# Shaping a minibinder against a VapC toxin

The target was a VapC family toxin from a type II toxin-antitoxin system in Acidobacteriota. The binding site combined a helical stretch, the loop leading into it, and the end of the chain.

Target sequence: MGLKPIYVYLDSCLVIYLVEEHQIFAPLLENYIENTPDLIFVVSDLTEMECLVIPFRKNNQRLIEKFYDWFNQAKIVSLNKEIFHQAAQLRADFSSLKTPDALHLATAIHHNCHEFWTNDNRLDKVSPNLVKNILTN

The starting minibinder, 79 residues long: SFASLSPAEQRRRLARLARRVLKGIKAAGASRPDSPEIRQALRVLFRQHYRLLGSYEAVYDLFKANGLDELARWYREMR

Structure prediction before any mutation:
Amino acid sequence: MGLKPIYVYLDSCLVIYLVEEHQIFAPLLENYIENTPDLIFVVSDLTEMECLVIPFRKNNQRLIEKFYDWFNQAKIVSLNKEIFHQAAQLRADFSSLKTPDALHLATAIHHNCHEFWTNDNRLDKVSPNLVKNILTN
Amino acid sequence: SFASLSPAEQRRRLARLARRVLKGIKAAGASRPDSPEIRQALRVLFRQHYRLLGSYEAVYDLFKANGLDELARWYREMR
Repeated sequence: MGLKPIYVYLDSCLVIYLVEEHQIFAPLLENYIENTPDLIFVVSDLTEMECLVIPFRKNNQRLIEKFYDWFNQAKIVSLNKEIFHQAAQLRADFSSLKTPDALHLATAIHHNCHEFWTNDNRLDKVSPNLVKNILTN
Repeated sequence: SFASLSPAEQRRRLARLARRVLKGIKAAGASRPDSPEIRQALRVLFRQHYRLLGSYEAVYDLFKANGLDELARWYREMR
């Protein structure tokens, strides 16, 4: 009998909270993670890009290495044409949805993630069965 | 897993989480839940404790028993 892993797509903001050890939100997120057994984080090349902008701008090698160490423990997936087309459909259906969020959601859907974790309550309406707003609810 | 811990270990872990969050709030320069961001963090903390302990009284009593009187008061005020 094996436990089936839960694949969770993690929004970039939450990755940043974890890696940079946000004094308030990192403990809360870590507790939620510890209570979710057999969890595998899924992120994308877009996640990596978004997380590395400020560390690159600041030339902060230690922080860059901490992000790479974290990414090495997650499942990193690529964006493809189908994901971009699905993101376009999501934006067509939800006019306030911004392109990065649409790409993240489309990626999570395409890769059959069980959950999408975010701190943005605007995403709840787009995919209510997928999105878990773990830091605002 | 939290569910496999003894009740005493569960309470110790939850008290430790509450202490870490309170320390972070104070490090951000807040002595009260005055900002929307701090109030949101407290709602998340209280919800996590409630989900794991099962009642308002259990959460309140945990805070009091662990010397977290500020959190116990805020929990009561913000419910």

The binder faced the site with its first two helices. A script chose substitutions, and each new design was built on and compared with the best so far, called the template. All structures and binding effects here were computed, and none were measured.

## 1. Arginine 13 to asparagine, arginine 20 to methionine, arginine 47 to threonine

In the binder's first helix, Arg13 formed a salt bridge with target Glu34, while Arg20 paired with target Glu30 and rested on Pro27. From the second helix, Arg47 lay against target Asn137 and hydrogen-bonded to its backbone.

Predicted binding versus the template: weaker. Met20 still reached target Pro27, but the salt bridges vanished and Thr47 only grazed target Asn137. Lost charge pairing was a plausible cause, though no substitution was tested alone.

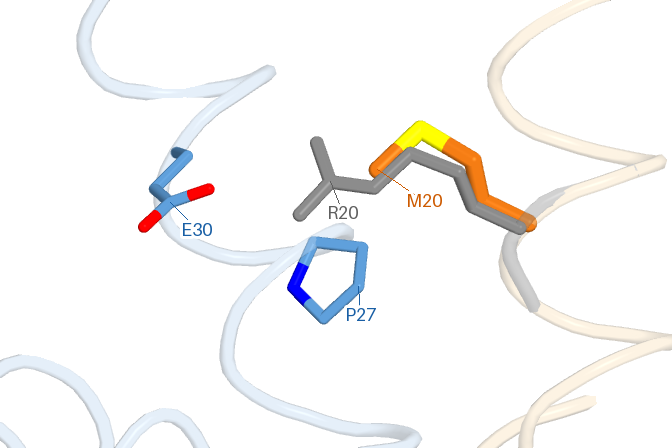
Arginine 20 to methionine, with the old side chain in gray, the new one in orange, and target Pro27 and Glu30 in blue. Only one of the repeated predictions is pictured each time, with dashes for its possible hydrogen bonds; the discussion ignores those that don't recur across predictions.

## 2. Leucine 52 to proline

Leu52, in the binder's second helix, made only glancing contact with target Asn35.

If tested, the proline design would be expected to come out ahead of the template, and it was carried forward. Pro52 had no lasting contact with the target, so the contacts did not explain the gain.

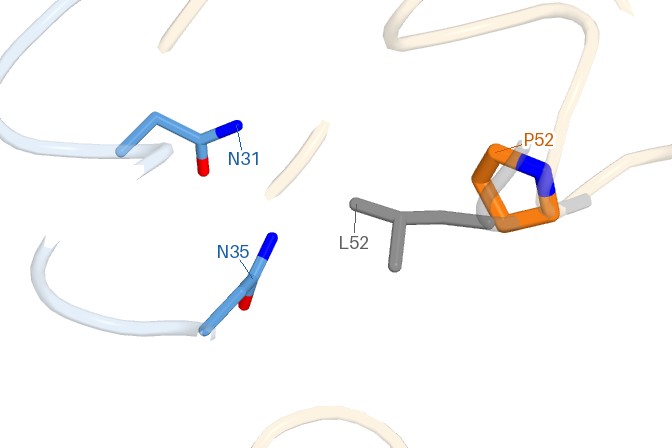
Leucine 52 to proline, shown with target Asn31 and Asn35.

## 3. Alanine 28 to glutamate, alanine 41 to glycine, tyrosine 50 to leucine

Binder Ala28, in the first helix, brushed target Gln23 and Ile24. In the second helix, Ala41 sat against target Phe25, and Tyr50 had no regular partner on the target.

Set against the template, this design showed superior predicted binding and replaced it. Glu28 lightly touched target His22, Gln23 and Ile24, Gly41 skimmed target Ile24, Phe25 and Leu28, and Leu50 stayed unengaged. Elsewhere, binder Glu37 gained a hydrogen bond to target His22, and binder Gln40 settled against target Leu135. Binder Gln48 switched its hydrogen bonding from the target's Asn31 and Leu28 backbone to its Tyr32. Glycine may have allowed a closer fit, but the credit could not be divided.

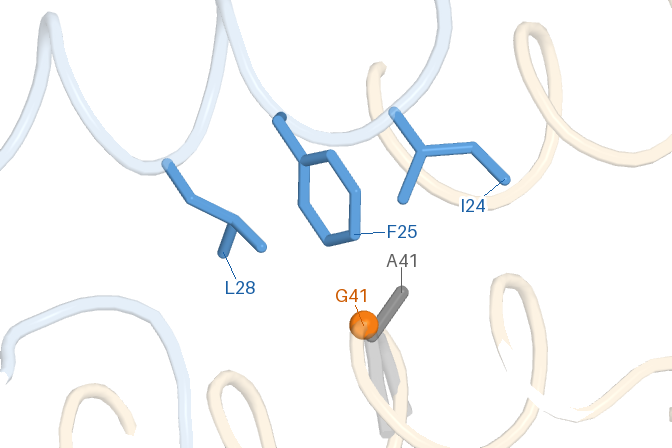
Alanine 41 to glycine, shown with target Ile24, Phe25 and Leu28.

## 4. Leucine 17 to valine

From the binder's first helix, Leu17 lay across target Pro27, Leu28 and Asn31.

Valine versus the template: equivalent in the prediction, so leucine stayed. Val17 still met target Leu28 and Asn31 but lost Pro27, and binder Gln40 stopped resting on target Leu135. A shorter hydrophobic side chain apparently sufficed.

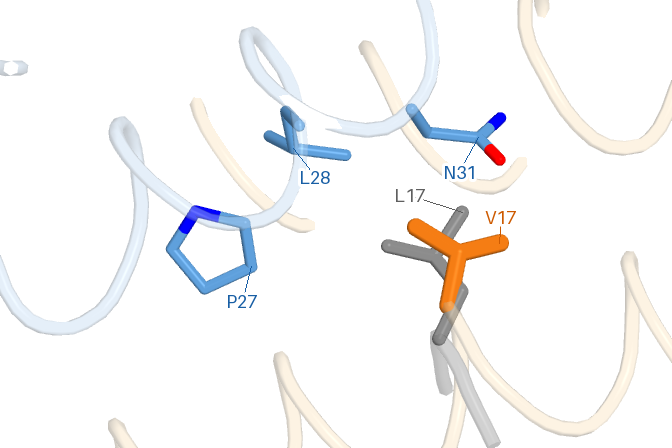
Leucine 17 to valine, shown with target Pro27, Leu28 and Asn31.

## 5. Glycine 41 to alanine, leucine 45 to alanine, arginine 47 to methionine

All three positions lay in the binder's second helix. Gly41 skimmed target Ile24, Phe25 and Leu28, Leu45 pressed against target Leu28, and Arg47 by now only grazed target Asn137.

In a test, this design would be expected to fall far behind the template. It could not be placed reliably on the target, leaving its contacts unknown. Since the starting design had accommodated Ala41, the loss of Leu45's hydrophobic bulk was a reasonable but unproven suspect.

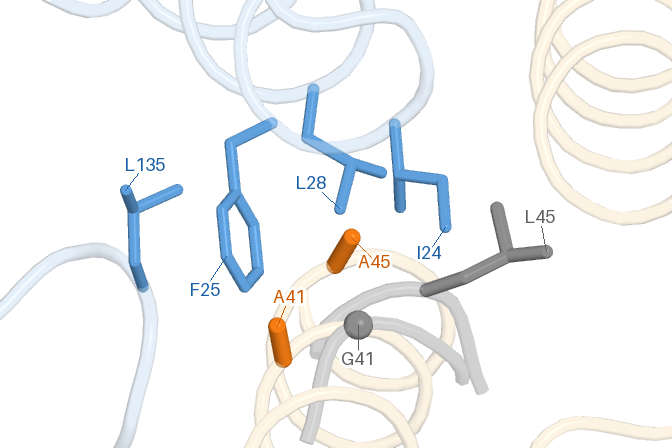
Glycine 41 to alanine and leucine 45 to alanine, shown with target Ile24, Phe25, Leu28 and Leu135.

## 6. Isoleucine 25 to lysine

Binder Ile25, in the first helix, made a hydrophobic contact with target Ile24.

Compared with the template, the lysine design had far inferior predicted binding, and no dependable bound arrangement emerged. A charged group was probably costly against this nonpolar surface, where it would lose water without gaining a partner.

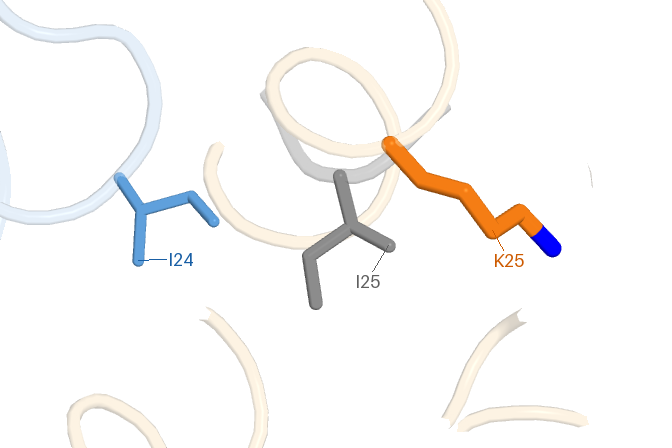
Isoleucine 25 to lysine, overlaid on the template's bound position, with target Ile24.

## 7. Glycine 24 to leucine, isoleucine 25 to methionine, glutamine 40 to methionine

In the binder's first helix, Gly24 brushed target Gln23 and Ile24, and Ile25 leaned on that same isoleucine. Gln40, in the second helix, contacted target Phe25, Leu135 and Thr136 and hydrogen-bonded to the Leu135 backbone.

Modelled binding versus the template: far weaker, with no trustworthy placement. Crowding where glycine had been, a changed hydrophobic shape or the loss of glutamine's hydrogen bonding could each have contributed.

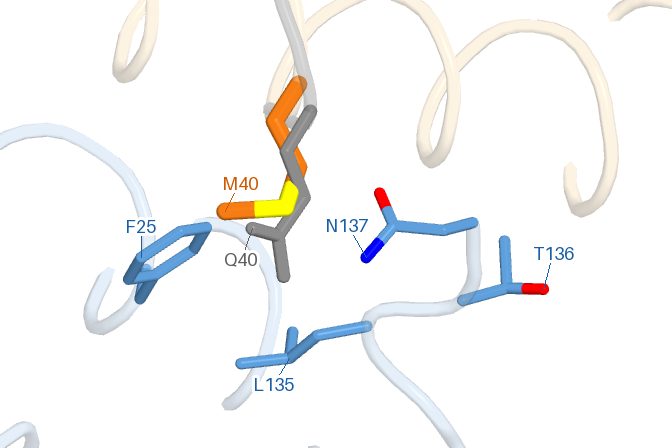
Glutamine 40 to methionine, shown with target Phe25, Leu135, Thr136 and Asn137.

## 8. Isoleucine 25 to arginine, glutamate 28 to aspartate, glycine 41 to aspartate

These binder positions surrounded target Ile24, which Ile25 contacted firmly and the others lightly. Glu28 also grazed target His22 and Gln23, and Gly41 skimmed target Phe25 and Leu28.

If made, this design would be expected to trail the template by a wide margin. Its position on the target was unresolved. New charges beside hydrophobic residues were a likely problem, in keeping with design 6.

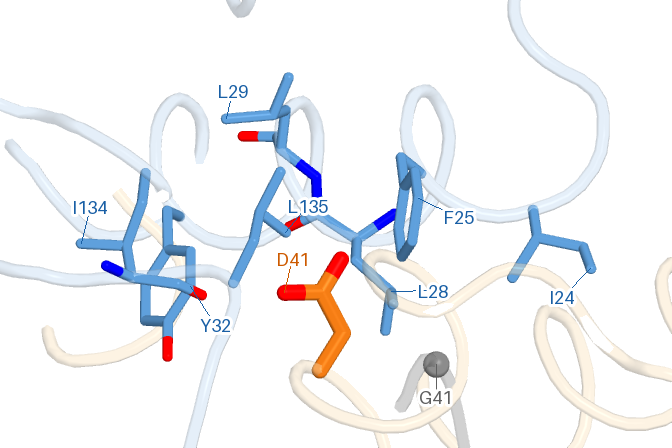
Glycine 41 to aspartate, overlaid on the template's bound position, with target Ile24, Phe25, Leu28, Leu29, Tyr32, Ile134 and Leu135.

## 9. Glycine 29 to alanine

Gly29, in the binder's first helix, had no consistent contact with the target.

Set against the template, the alanine design was computed to bind better and became the new template. Ala29 did not engage the target either, but neighboring Glu28 now rested on target Ile24, while binder Glu37 lost its hydrogen bond to target His22. Alanine favors helices more than glycine does, so it may have steadied this segment.

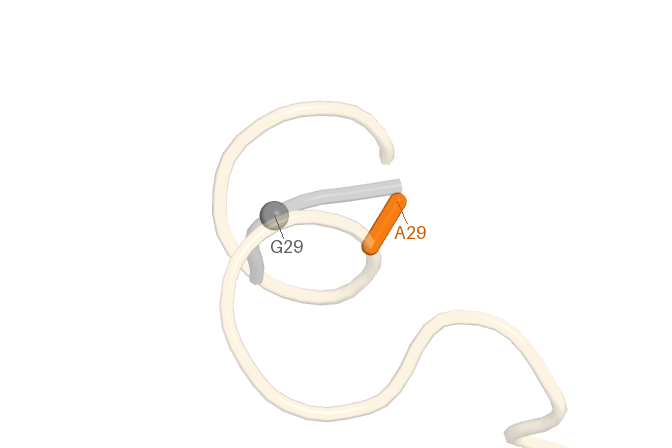
Glycine 29 to alanine, with no target residue near enough to draw.

## 10. Valine 21 to tyrosine, glutamate 28 to threonine, valine 44 to isoleucine

Binder Val21 and Val44, one from each helix, met target Leu28, and Val44 also reached target Leu135. Binder Glu28 hydrogen-bonded to target Gln23 and lay against Ile24.

Predicted binding versus the template: much weaker. Yet those contacts survived, and Tyr21 added target Ile24, Ile44 added target Thr136, and Thr28 added a hydrogen bond from its backbone to target Gln23. The contacts did not explain the drop, though larger side chains may have strained a snug fit.

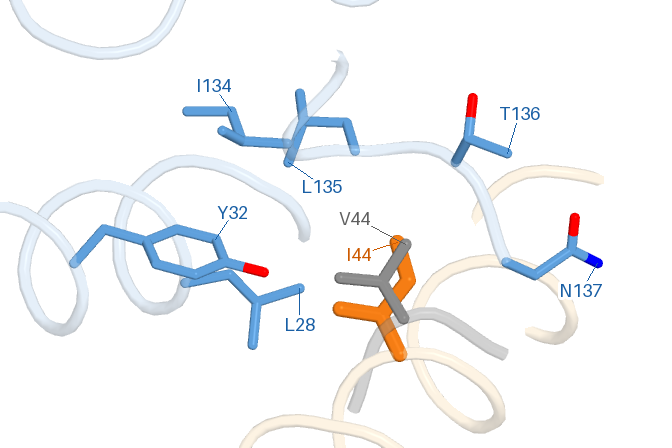
Valine 44 to isoleucine, shown with target Leu28, Tyr32, Ile134, Leu135, Thr136 and Asn137.

## 11. Leucine 45 to proline

Leu45 reached from the binder's second helix to target Leu28.

If tested, the proline design would be expected to finish far behind the template. No reliable complex was obtained. Proline lacks both leucine's reach and the backbone hydrogen that helices use for bonding, so it may have damaged contact and helix together.

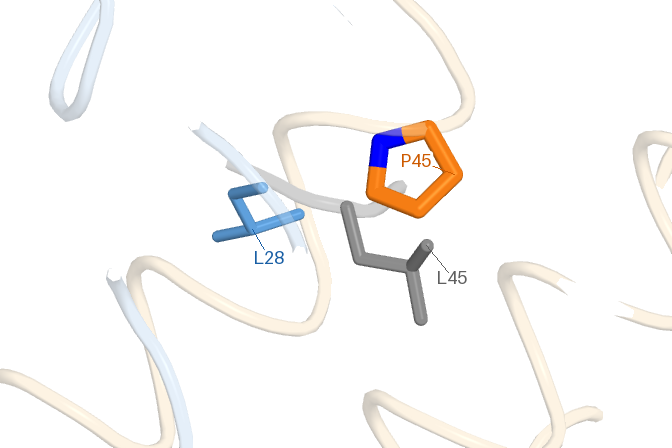
Leucine 45 to proline, shown with target Leu28.

## 12. Histidine 49 to alanine

Binder His49, in the second helix, lay against target Leu28, Asn31 and Tyr32 and hydrogen-bonded to that asparagine.

In predicted binding, this design was indistinguishable from the template, which was retained. Ala49 lost those contacts. Meanwhile, binder Phe2 met target Asn35, binder Glu37 bonded to target His22, and binder Gln48 traded target Tyr32 for the Leu28 backbone. These adjustments may have offset the loss.

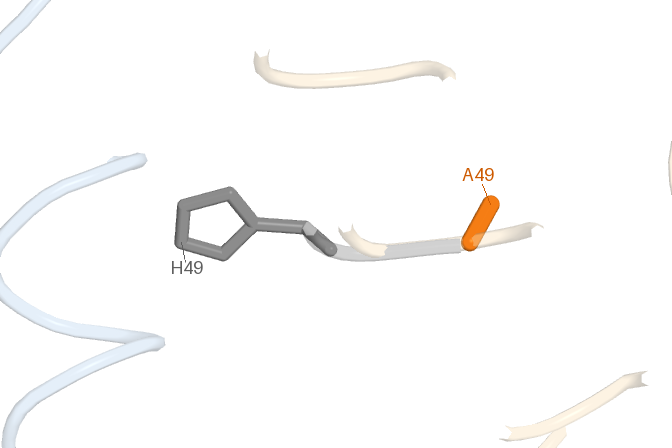
Histidine 49 to alanine, with the old binder overlaid on the new bound position and no target residue near enough to draw.

## 13. Isoleucine 25 to valine

Ile25, in the binder's first helix, still rested on target Ile24.

Valine versus the template: equivalent computed binding, so isoleucine remained. Val25 kept the contact. Taken with the lysine result, this suggested that hydrophobic character mattered more here than exact size.

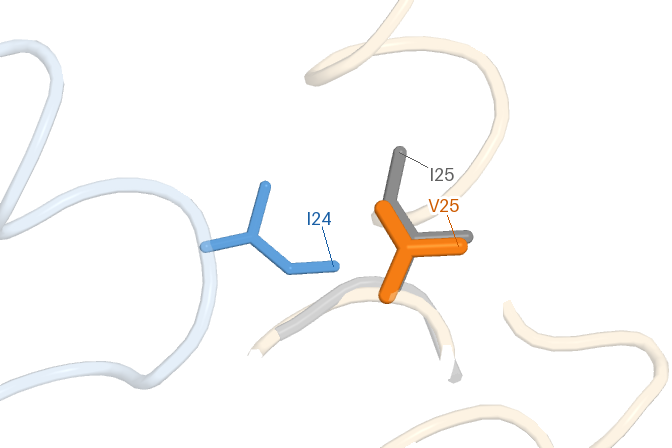
Isoleucine 25 to valine, shown with target Ile24.

## 14. Glutamine 48 to phenylalanine

From the binder's second helix, Gln48 hydrogen-bonded to the target's Tyr32 and to its backbone at Ile134, Leu135 and Thr136, also leaning on that threonine.

In a test, this design would be expected to come out level with the template, and it was not adopted. Phe48 gave up those bonds and rested on target Asn137, while binder Phe2 and Glu37 picked up target Asn35 and His22, respectively. The new contacts perhaps compensated.

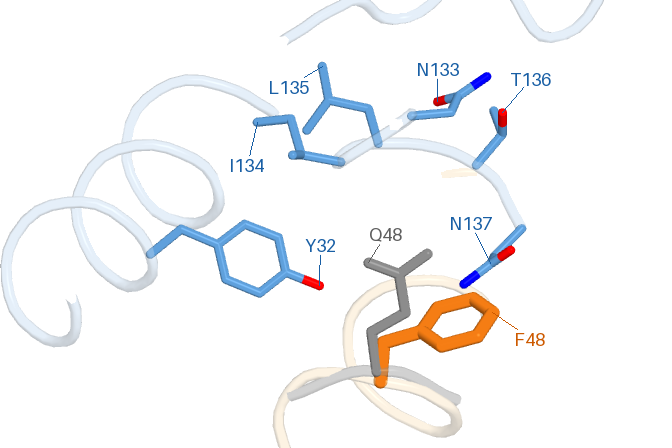
Glutamine 48 to phenylalanine, shown with target Tyr32 and Asn133 through Asn137.

## 15. Arginine 13 to histidine

Binder Arg13, in the first helix, paired with target Glu34 and hydrogen-bonded to target Asn35.

Set against the template, this design had about the same predicted binding, and arginine stayed. His13 bonded to target Asn31 instead, and binder Leu17 lost contact with target Leu28. This salt bridge seemed replaceable, so its loss alone may not have explained design 1.

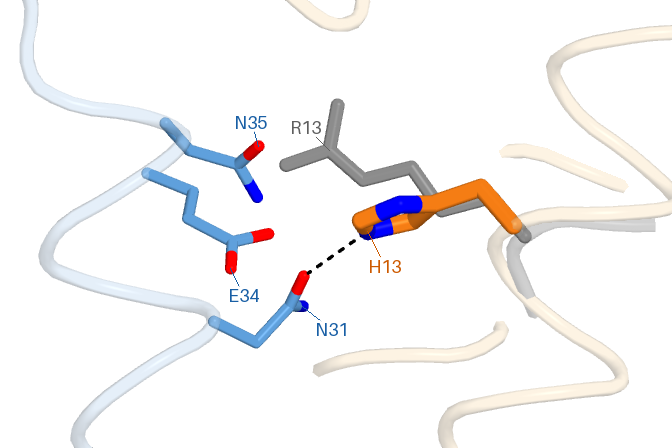
Arginine 13 to histidine, shown with target Asn31, Glu34 and Asn35.

## 16. Arginine 20 to lysine, valine 21 to glutamate, glutamate 37 to glutamine

In the binder's first helix, Arg20 touched target Pro27 and paired with Glu30, while Val21 met target Leu28. Glu37, in the second helix, lay against target Phe25.

Predicted binding versus the template: far weaker, without a credible bound structure. A negative charge facing target Leu28 was the likeliest cause, since the other substitutions were more conservative, but none was isolated.

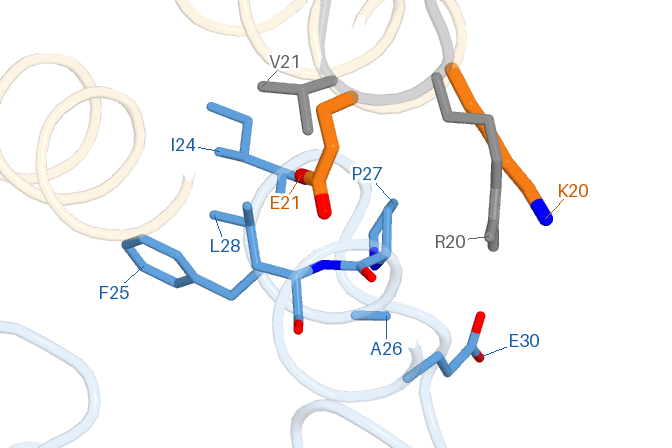
Arginine 20 to lysine and valine 21 to glutamate, overlaid on the template's bound position, with target Ile24 through Leu28 and Glu30.

## What this target wants from a binder

The best overall was design 9: SFASLSPAEQRRRLARLARRVLKGIKAEAASRPDSPEIRQGLRVLFRQHLRPLGSYEAVYDLFKANGLDELARWYREMR

It carried Glu28, Ala29, Gly41, Leu50 and Pro52, had a confidently modelled interface, and was predicted to bind far better than the start.

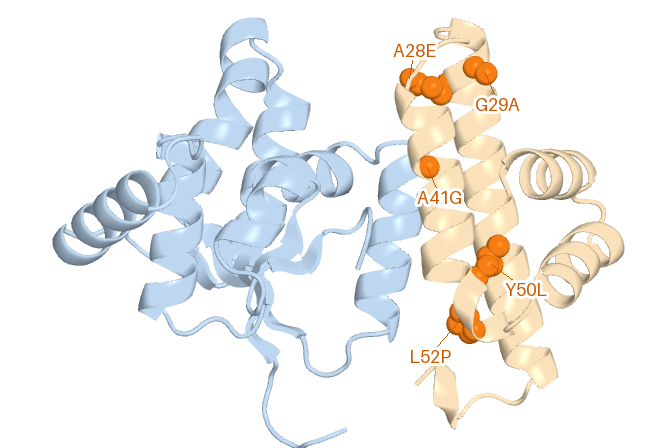
The final complex, with the target in pale blue, the binder in pale orange, and side chains that differ from the start as orange spheres.

The predictions favored a hydrophobic face, built from binder positions 17, 21, 25, 44 and 45, over target Ile24, Pro27, Leu28 and Leu135. Valine sufficed at 17 or 25, while the best design kept Val21, Val44 and Leu45, with a tiny glycine at 41 and Glu37 and Gln40 against target Phe25. Binder Ala29 and Pro52 each helped without steadily touching the target.

Around that face, the favored design paired binder Arg13 and Arg20 with target Glu34 and Glu30, and made hydrogen bonds through binder Glu28, Gln48 and His49. Positions 13, 48 and 49 each tolerated a quite different side chain.

The predictions argued directly against lysine at binder position 25 and proline at 45. Less certainly, because the substitutions came in groups, they disfavored charge at 21 or 41, extra bulk at 21, 24 or 44, a small residue at 45, and removing the arginines at 13, 20 and 47 together.